# Side-chain swaps in a minibinder against a Bradyrhizobium HPt domain

The starting design was a helical minibinder of 66 residues, set against a mostly helical face of an HPt domain-containing protein from Bradyrhizobium. All structures and effects on binding described here were computed predictions, not measurements.

Target sequence: MPLIDQDQLELLRAALDPDELRAMLAELPMAAEEGLAAIRTALLAGDLAQVRKAAHVLKGSSSSLGAGRLAELARMIELDLTTPEEITAHLPLLSETIGVTTDELSRVADRV

Starting binder: QFTAEDFLRYVERGVSPRDLRENPLARRAYRRVRDRLRREYIAAGRGEELDRALRPFDEAFDEALA

Backbone model:
């Protein structure tokens, strides 16, 4: 899965003014960190339904703004991973993916 | 320019009615893209054409925004 869904990003570039796009891309890293924190908290509480809900929100934010790899990982947490242990084992990858996505979206935002 | 076809591809790639109800960032992105689409068509005098192109699509999404 590519880090950035270039097709989605190009549709956003076509639809939004540069300042507007830049502002939205800047919001995604914070939303993603909040999603990770919500997933962690729900796992500690043993609340798998809340894990799935938080993952769904992260997926929606990510796919709407072209963060393709982050959206796919969030989809896996929402729909594919079956146990809290599997989900917990993927949190380091989620955290890393947020980081690399944040860096790339910063570069994208500078070029708009 | 940004067309109804482009808008439908944007939505198909990762926006759902549930996202509009539950995700403020996704909802705001959707609104801005749709508002741009409407502005473009209205400026071109093609507002009724856009309404027809989007009619089968809009019901679920309009309800989600209500």
């Amino acid at each position: 899965m590519p880090l950035i869904d270039q097709d989605q990003l190009e549709l956003l570039r076509a639809a939004l003014d540069p300042d507007e796009l830049r502002a939205m891309l800047a919001e995604l890293p914070m939303a993603a960190e909040e999603g990770l924190a919500a997933i962690r908290t729900a796992l500690l509480a043993g609340d798998l339904a809340q894990v799935r809900k938080a993952a769904h929100v992260l997926k929606g934010s990510s796919s709407s703004l072209g963060a393709g790899r982050l959206a796919e990982l969030a989809r896996m947490i929402e729909l594919d991973l079956t146990t809290p242990e599997e989900i917990t084992a993927h949190l380091p990858l989620l955290s890393e993916t947020i980081g690399v996505t944040t860096d790339e979206l910063s570069r994208v935002a500078d070029r708009v | 320019q940004f067309t109804a076809e482009d808008f439908l591809r944007y939505v198909e790639r990762g926006v759902s009615p549930r996202d509009l109800r539950e995700n403020p960032l996704a909802r705001r992105a959707y609104r801005r893209v749709r508002d741009r689409l409407r502005r473009e068509y209205i400026a071109a005098g093609r507002g009724e054409e856009l309404d027809r192109a989007l009619r089968p699509f809009d019901e679920a999404f309009d309800e989600a925004l209500a």

In the binder's first helix, Y10 lay against target Q8, L11, L12 and S64, and R13 paired with target D5 and D7. From the second helix, R18 and D19 reached target H56, while N23, in the following loop, hydrogen-bonded to target V57 and S61. The third helix placed L25 against target L28 and L65, V33 against target A15, and R28, R32 and R36 opposite target E27, E20 and D17.

Each mutant was made from, and compared with, the best design so far, called the parent. Residues belong to the binder unless marked as the target's.

## D6Q and N23S

The predicted outcome of D6Q with N23S was improved engagement of the target. Q6 rested on target L11, as D6 had. S23 gave up a hydrogen bond to the backbone of target V57 but kept the one to target S61. Nearby, D19 gained a salt bridge to target K59 and contact with target G60, and L25 reached target S61. The smaller serine may have let this region settle closer, although neither swap was tested alone. This mutant became the parent.

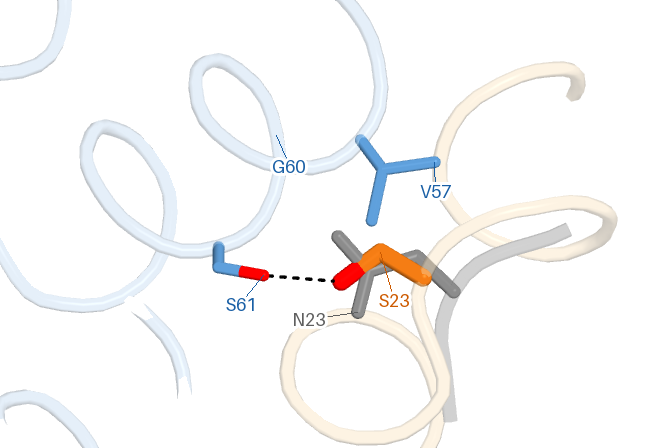
N23S beside target V57, G60 and S61, with the old side chain gray, the new one orange and target residues blue. In every panel, a dashed line is a polar contact in that particular model; the discussion ignores those that don't recur across predictions.

## F2R, E22D and A29M

Under F2R, E22D and A29M, predicted binding was far worse. D22 met target H56 and M29 reached target L12, M24 and S64, where their predecessors had only grazed the surface. However, R2 left target A14 and A15, and Y10 lost its backbone hydrogen bond to target Q8 and its packing against target S64. New contacts may have come at the expense of better ones.

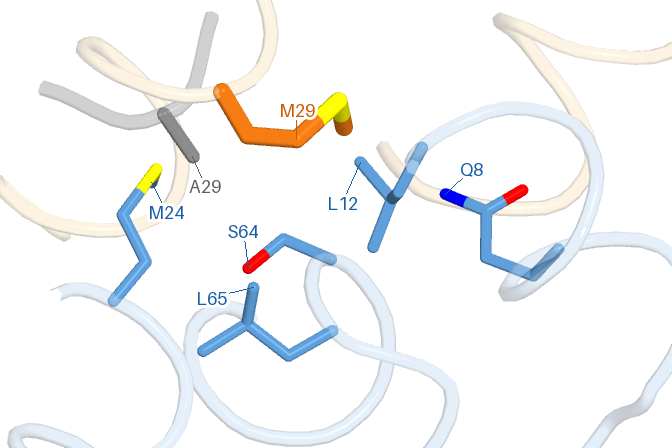
A29M among target Q8, L12, M24, S64 and L65.

## R31L, I42A and F57I

With R31L, I42A and F57I in place, the binder was predicted to outbind the parent. None of these positions held a steady contact with the target before or after, so the interface did not explain the gain; an effect on the binder's own fold is possible. All three swaps were carried forward in the new parent.

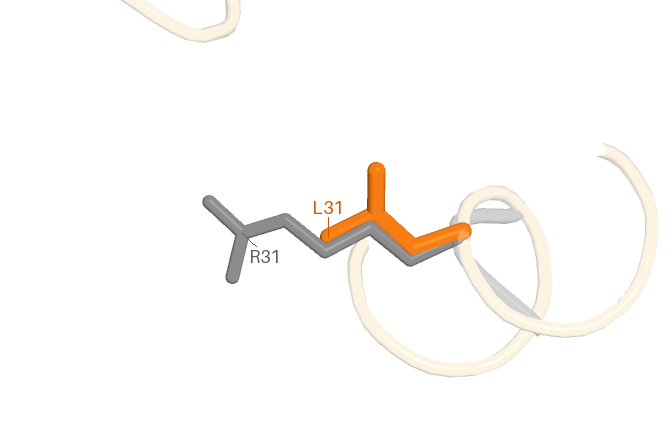
R31L, with no target residue near enough to draw.

## G14Y and S23M

The computed outcome of G14Y with S23M was a large loss. Y14 engaged target D5 and Q8 but gave up glycine's backbone hydrogen bond to target S63. M23 traded the hydrogen bond to target S61 for packing against target H56, V57 and G60. Both loop sites probably suited small residues that allow close polar contacts.

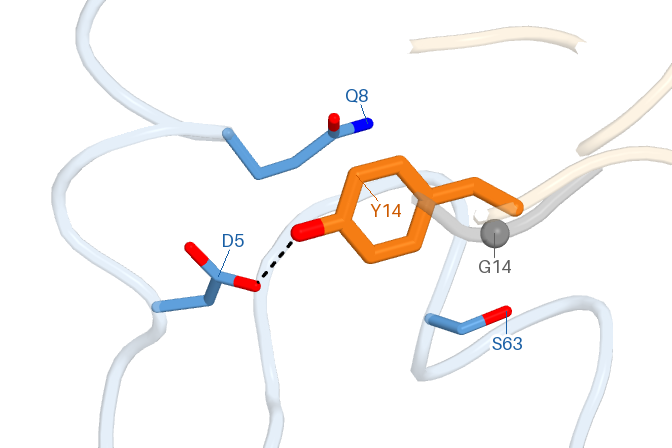
G14Y near target D5, Q8 and S63.

## R13M, G14R and L25E

Under R13M, G14R and L25E, modelled binding was far worse, and the mutant could not be placed reliably on the target. In the parent, R13 had paired with target D5 and D7, and L25 had occupied a largely nonpolar patch including target M24, L28 and L65. Removing a paired charge and pushing another into that patch were both plausible causes, as was enlarging G14.

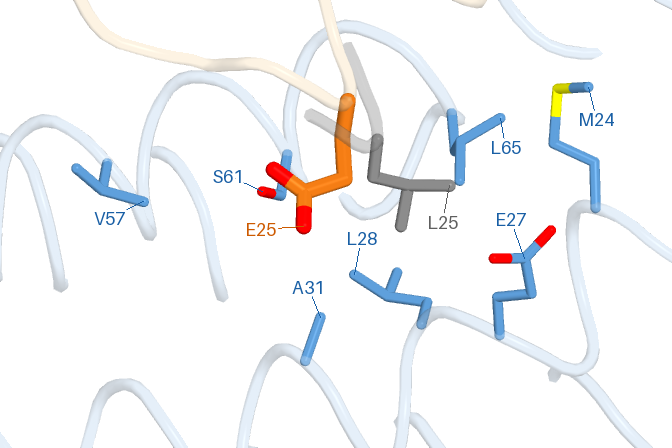
L25E, overlaid on the parent's pose, with target M24, E27, L28, S61 and L65.

## S16A and E40D

With S16A and E40D, the binder was expected to roughly match the parent. Neither position touched the target steadily in either form. R36 gained a hydrogen bond to the backbone of target A14 without evident benefit, and the parent was kept.

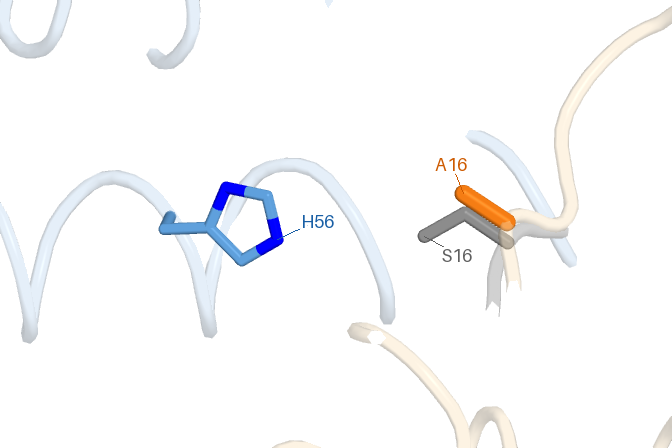
S16A near target H56.

## Q6I and R18Q

The predicted result of Q6I with R18Q was a large loss. I6 still lay against target L11. Q18 stayed against target H56 but lost arginine's hydrogen bond to it and the salt bridge to target E78. The shorter, neutral glutamine was therefore the likelier cause.

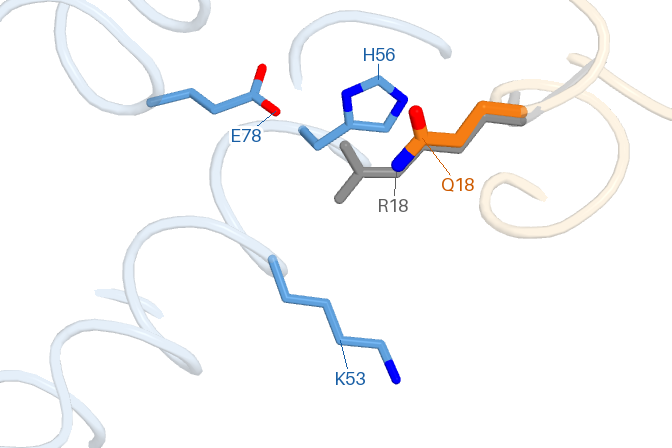
R18Q with target K53, H56 and E78.

## L25R, A29G and V33E

Under L25R, A29G and V33E, computed binding fell sharply, and no dependable pose emerged. Charges had replaced the leucine beside target L28 and L65 and the valine against target A15 and L16. Burying charge on nonpolar surfaces is costly, and glycine tends to loosen a helix, so any of the swaps could have contributed.

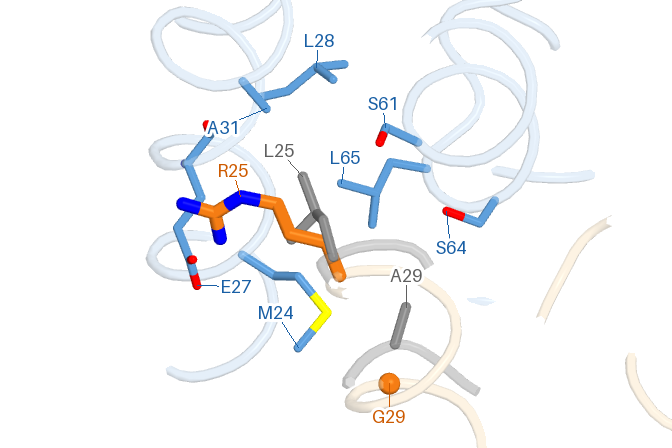
L25R and A29G, overlaid on the parent's pose, near target M24, E27, L28, S64 and L65.

## Y10F and A29P

With Y10F and A29P, the binder was predicted to underperform the parent. F10 kept its contacts with target Q8, L11 and L12 but, lacking the hydroxyl, lost the hydrogen bond to the backbone of target S64, along with the packing there. P29 met target M24 and L65, and S23 gained contacts with target V57 and G60. The missing hydroxyl, or the strain of proline in a helix, may have outweighed these additions.

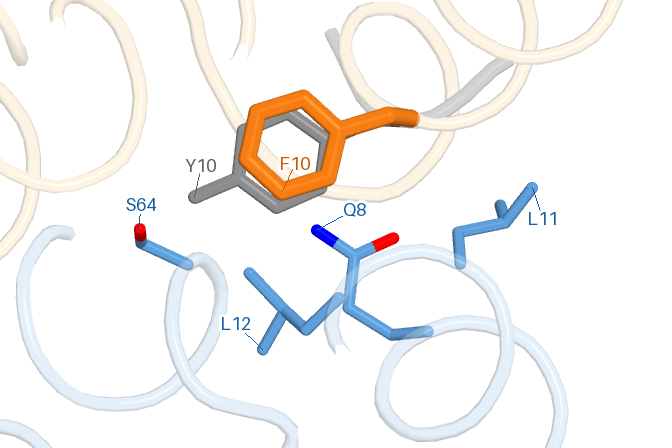
Y10F among target Q8, L11, L12 and S64.

## R13T and V15L

The modelled outcome of R13T with V15L was a loss. L15 touched target S64 just as valine had, whereas T13 rested on target Q8 and could not replace the salt bridges to target D5 and D7. That acidic pair probably favored a long, positive side chain.

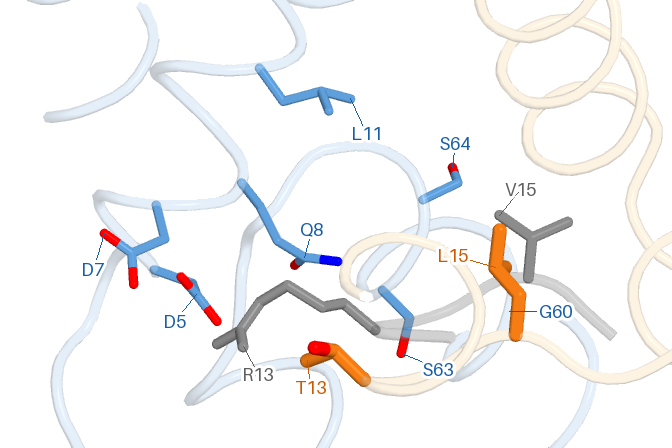
R13T and V15L with target D5, D7, Q8 and S64.

## F2P, R9E and V33L

Under F2P, R9E and V33L, predicted binding was worse. P2 kept target A15 but lost target A14, and E9 made no steady contact where R9 had brushed the surface. L33 shifted from target A15 toward target L11 and L12, while Y10 lost target L12, suggesting that the larger leucine competed with the tyrosine for space.

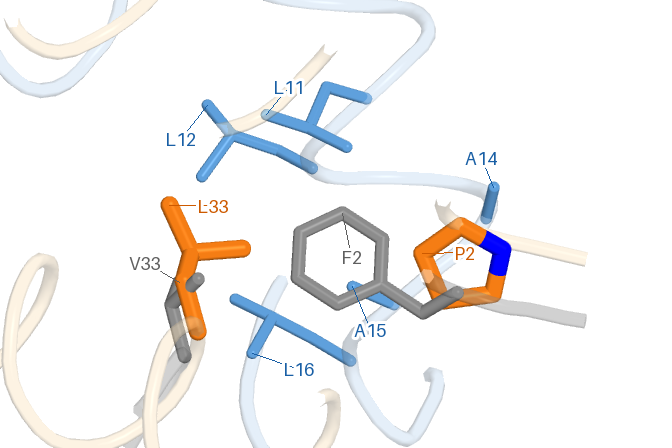
V33L and F2P beside target L11, L12, A14, A15 and L16.

## S23L and R36T

Carrying S23L and R36T, the binder was expected to fall far short of the parent. L23 leaned on target V57 and G60 without hydrogen-bonding to target S61, and D19 lost its salt bridge to target K59. T36 preserved the contacts with target A15 but not the pairing with target D17. Nonpolar contact apparently could not repay these polar losses.

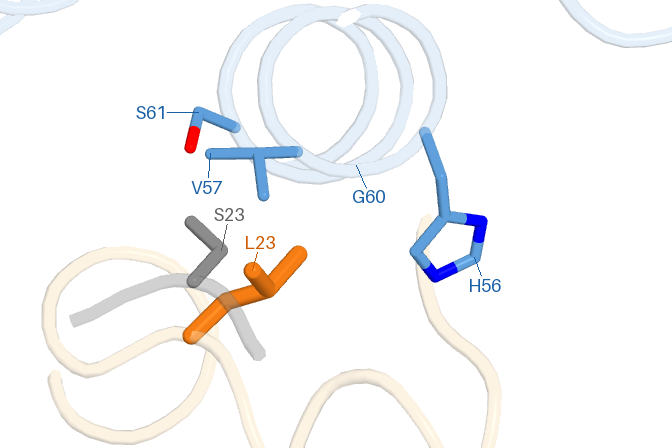
S23L near target H56, V57, G60 and S61.

## R32L and G47L

The computed outcome of R32L with G47L was essentially no change. L32 exchanged a salt bridge to target E20 for packing against target M24, and position 47 stayed out of contact. This salt bridge thus seemed replaceable, but the parent was retained.

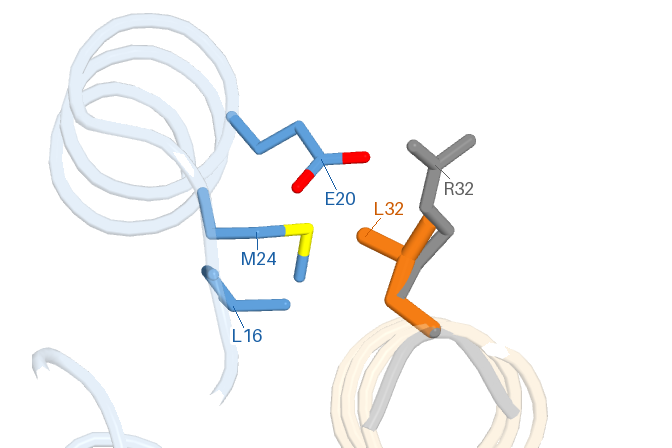
R32L with target L16, E20 and M24.

## Q6N, R13D and D19H

Under Q6N, R13D and D19H, modelled binding was far worse. N6 only grazed target L11. D13 lost the salt bridges to target D5 and D7 and brought a like charge near them. H19 lay against target H56 and G60 but no longer paired with target K59. Poorer charge matching at both sites was a likely explanation.

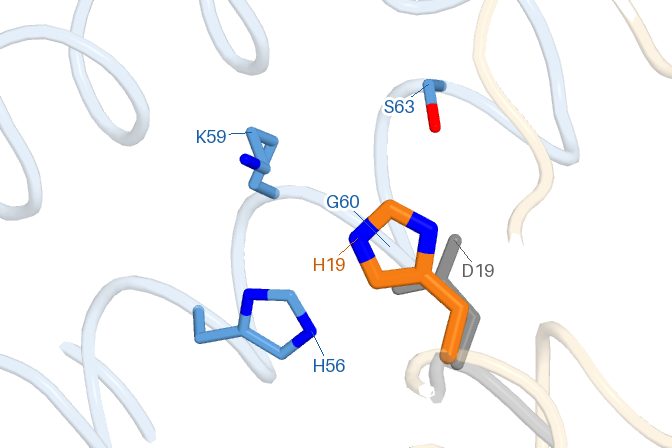
D19H beside target H56, K59, G60 and S63.

## R9L and S23D

With R9L and S23D, the binder was predicted to trail the parent by a wide margin. Position 9 remained peripheral. D23 still hydrogen-bonded to target S61 and added contact with target V57, yet D19 lost target K59 and G60. These were the contacts D19 had gained when serine replaced asparagine, suggesting that size mattered at position 23 as well as polarity.

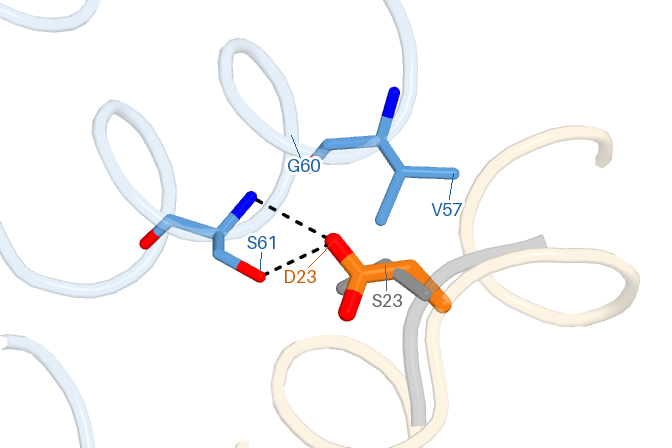
S23D with target V57, G60 and S61.

## F2L, Q6D and Y41G

The predicted effect of F2L, Q6D and Y41G was a large loss. L2 no longer reached target A14, and D6 scarcely met target L11. Position 41 had no steady target contact, but glycine there may have destabilized the third helix; the effects could not be separated.

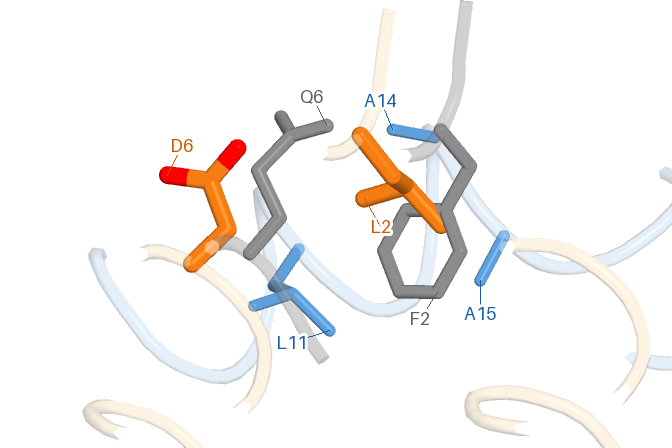
F2L and Q6D near target L11, A14 and A15.

## F2L and D19Y

Under F2L and D19Y, expected binding was much weaker. L2 again lost target A14, this time touching target L11. Y19 covered target H56, K59 and G60, but it lost the hydrogen bond to the histidine and offered the lysine a hydrogen bond in place of a salt bridge. A compact acid probably suited this site better, although F2L may have shared the blame.

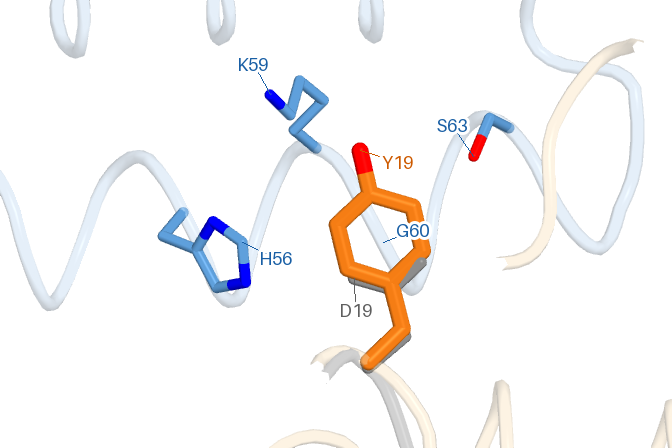
D19Y among target H56, K59, G60 and S63.

## E22I and R36H

With E22I and R36H, the modelled binder underperformed the parent. I22 made firmer contact with target H56 and V57. H36 still touched target A15 but lost the hydrogen bond to its backbone and the salt bridge to target D17. Like threonine, histidine presumably lacked the necessary reach and charge.

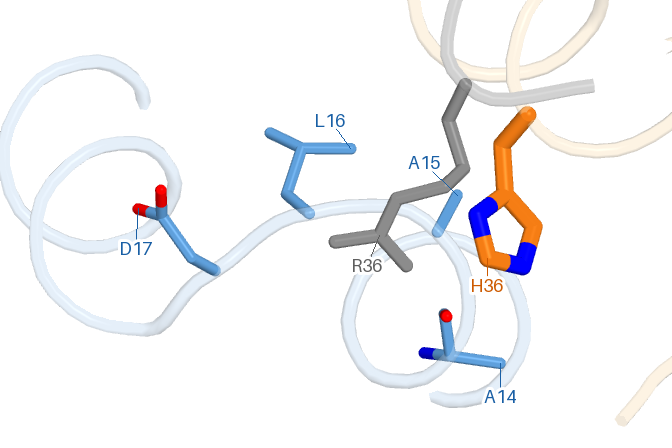
R36H beside target A14, A15, L16 and D17.

## F2M, V15T and A26Q

The computed outcome of F2M, V15T and A26Q was a large loss. M2 retained target A14 and A15 and added target L11. Q26 pressed against target G60 and S64, which alanine had only brushed, while T15 and Y10 lost target S64 and D19 lost its salt bridge to target K59. The glutamine may have wedged apart a closely fitting region.

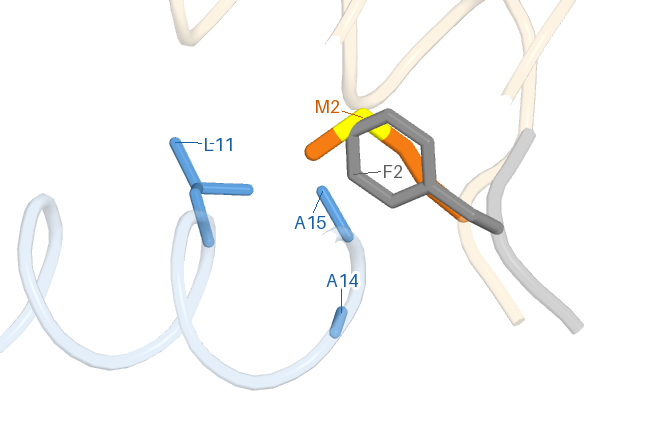
F2M with target L11, A14 and A15.

## The final design: D6Q, N23S, R31L, I42A and F57I

The best design combined the swaps of the first and third mutants. It was predicted to bind far better than the starting design, with a confidently modelled interface.

Final binder: QFTAEQFLRYVERGVSPRDLRESPLARRAYLRVRDRLRREYAAAGRGEELDRALRPIDEAFDEALA

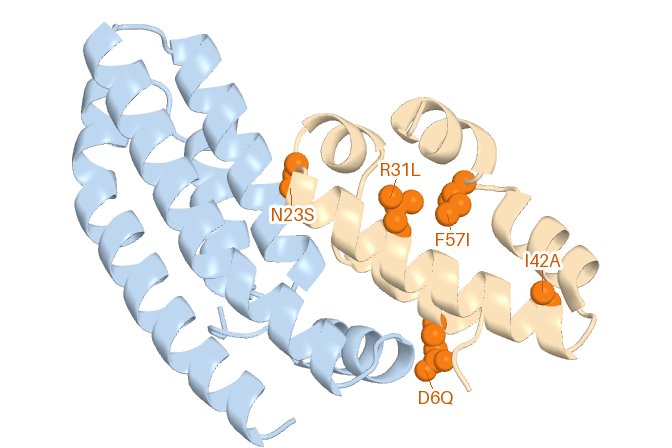
The whole final complex, with the target pale blue, the binder pale orange and side chains that differ from the start as orange spheres.

Because swaps always came in groups, the preferences of single positions remain inferences. The predictions favored charges matched to the target: R13 for target D5 and D7, R18 for target E78, D19 for target K59, and R36 for target D17. The charge on R32 seemed dispensable.

On the nonpolar surfaces, they favored F2 against target A14 and A15, L25 against target M24, L28 and L65, and the compact V33 against target A15 and L16. Y10 offered both a ring for target L11 and L12 and a hydroxyl for the backbone of target S64.

Opposite target G60 to S64, they favored small residues: G14, A26 and a hydrogen-bonding S23. The changes to avoid were added bulk along that stretch, charge at positions 25 and 33, loss of the favored salt bridges, and glycine or proline within the third helix.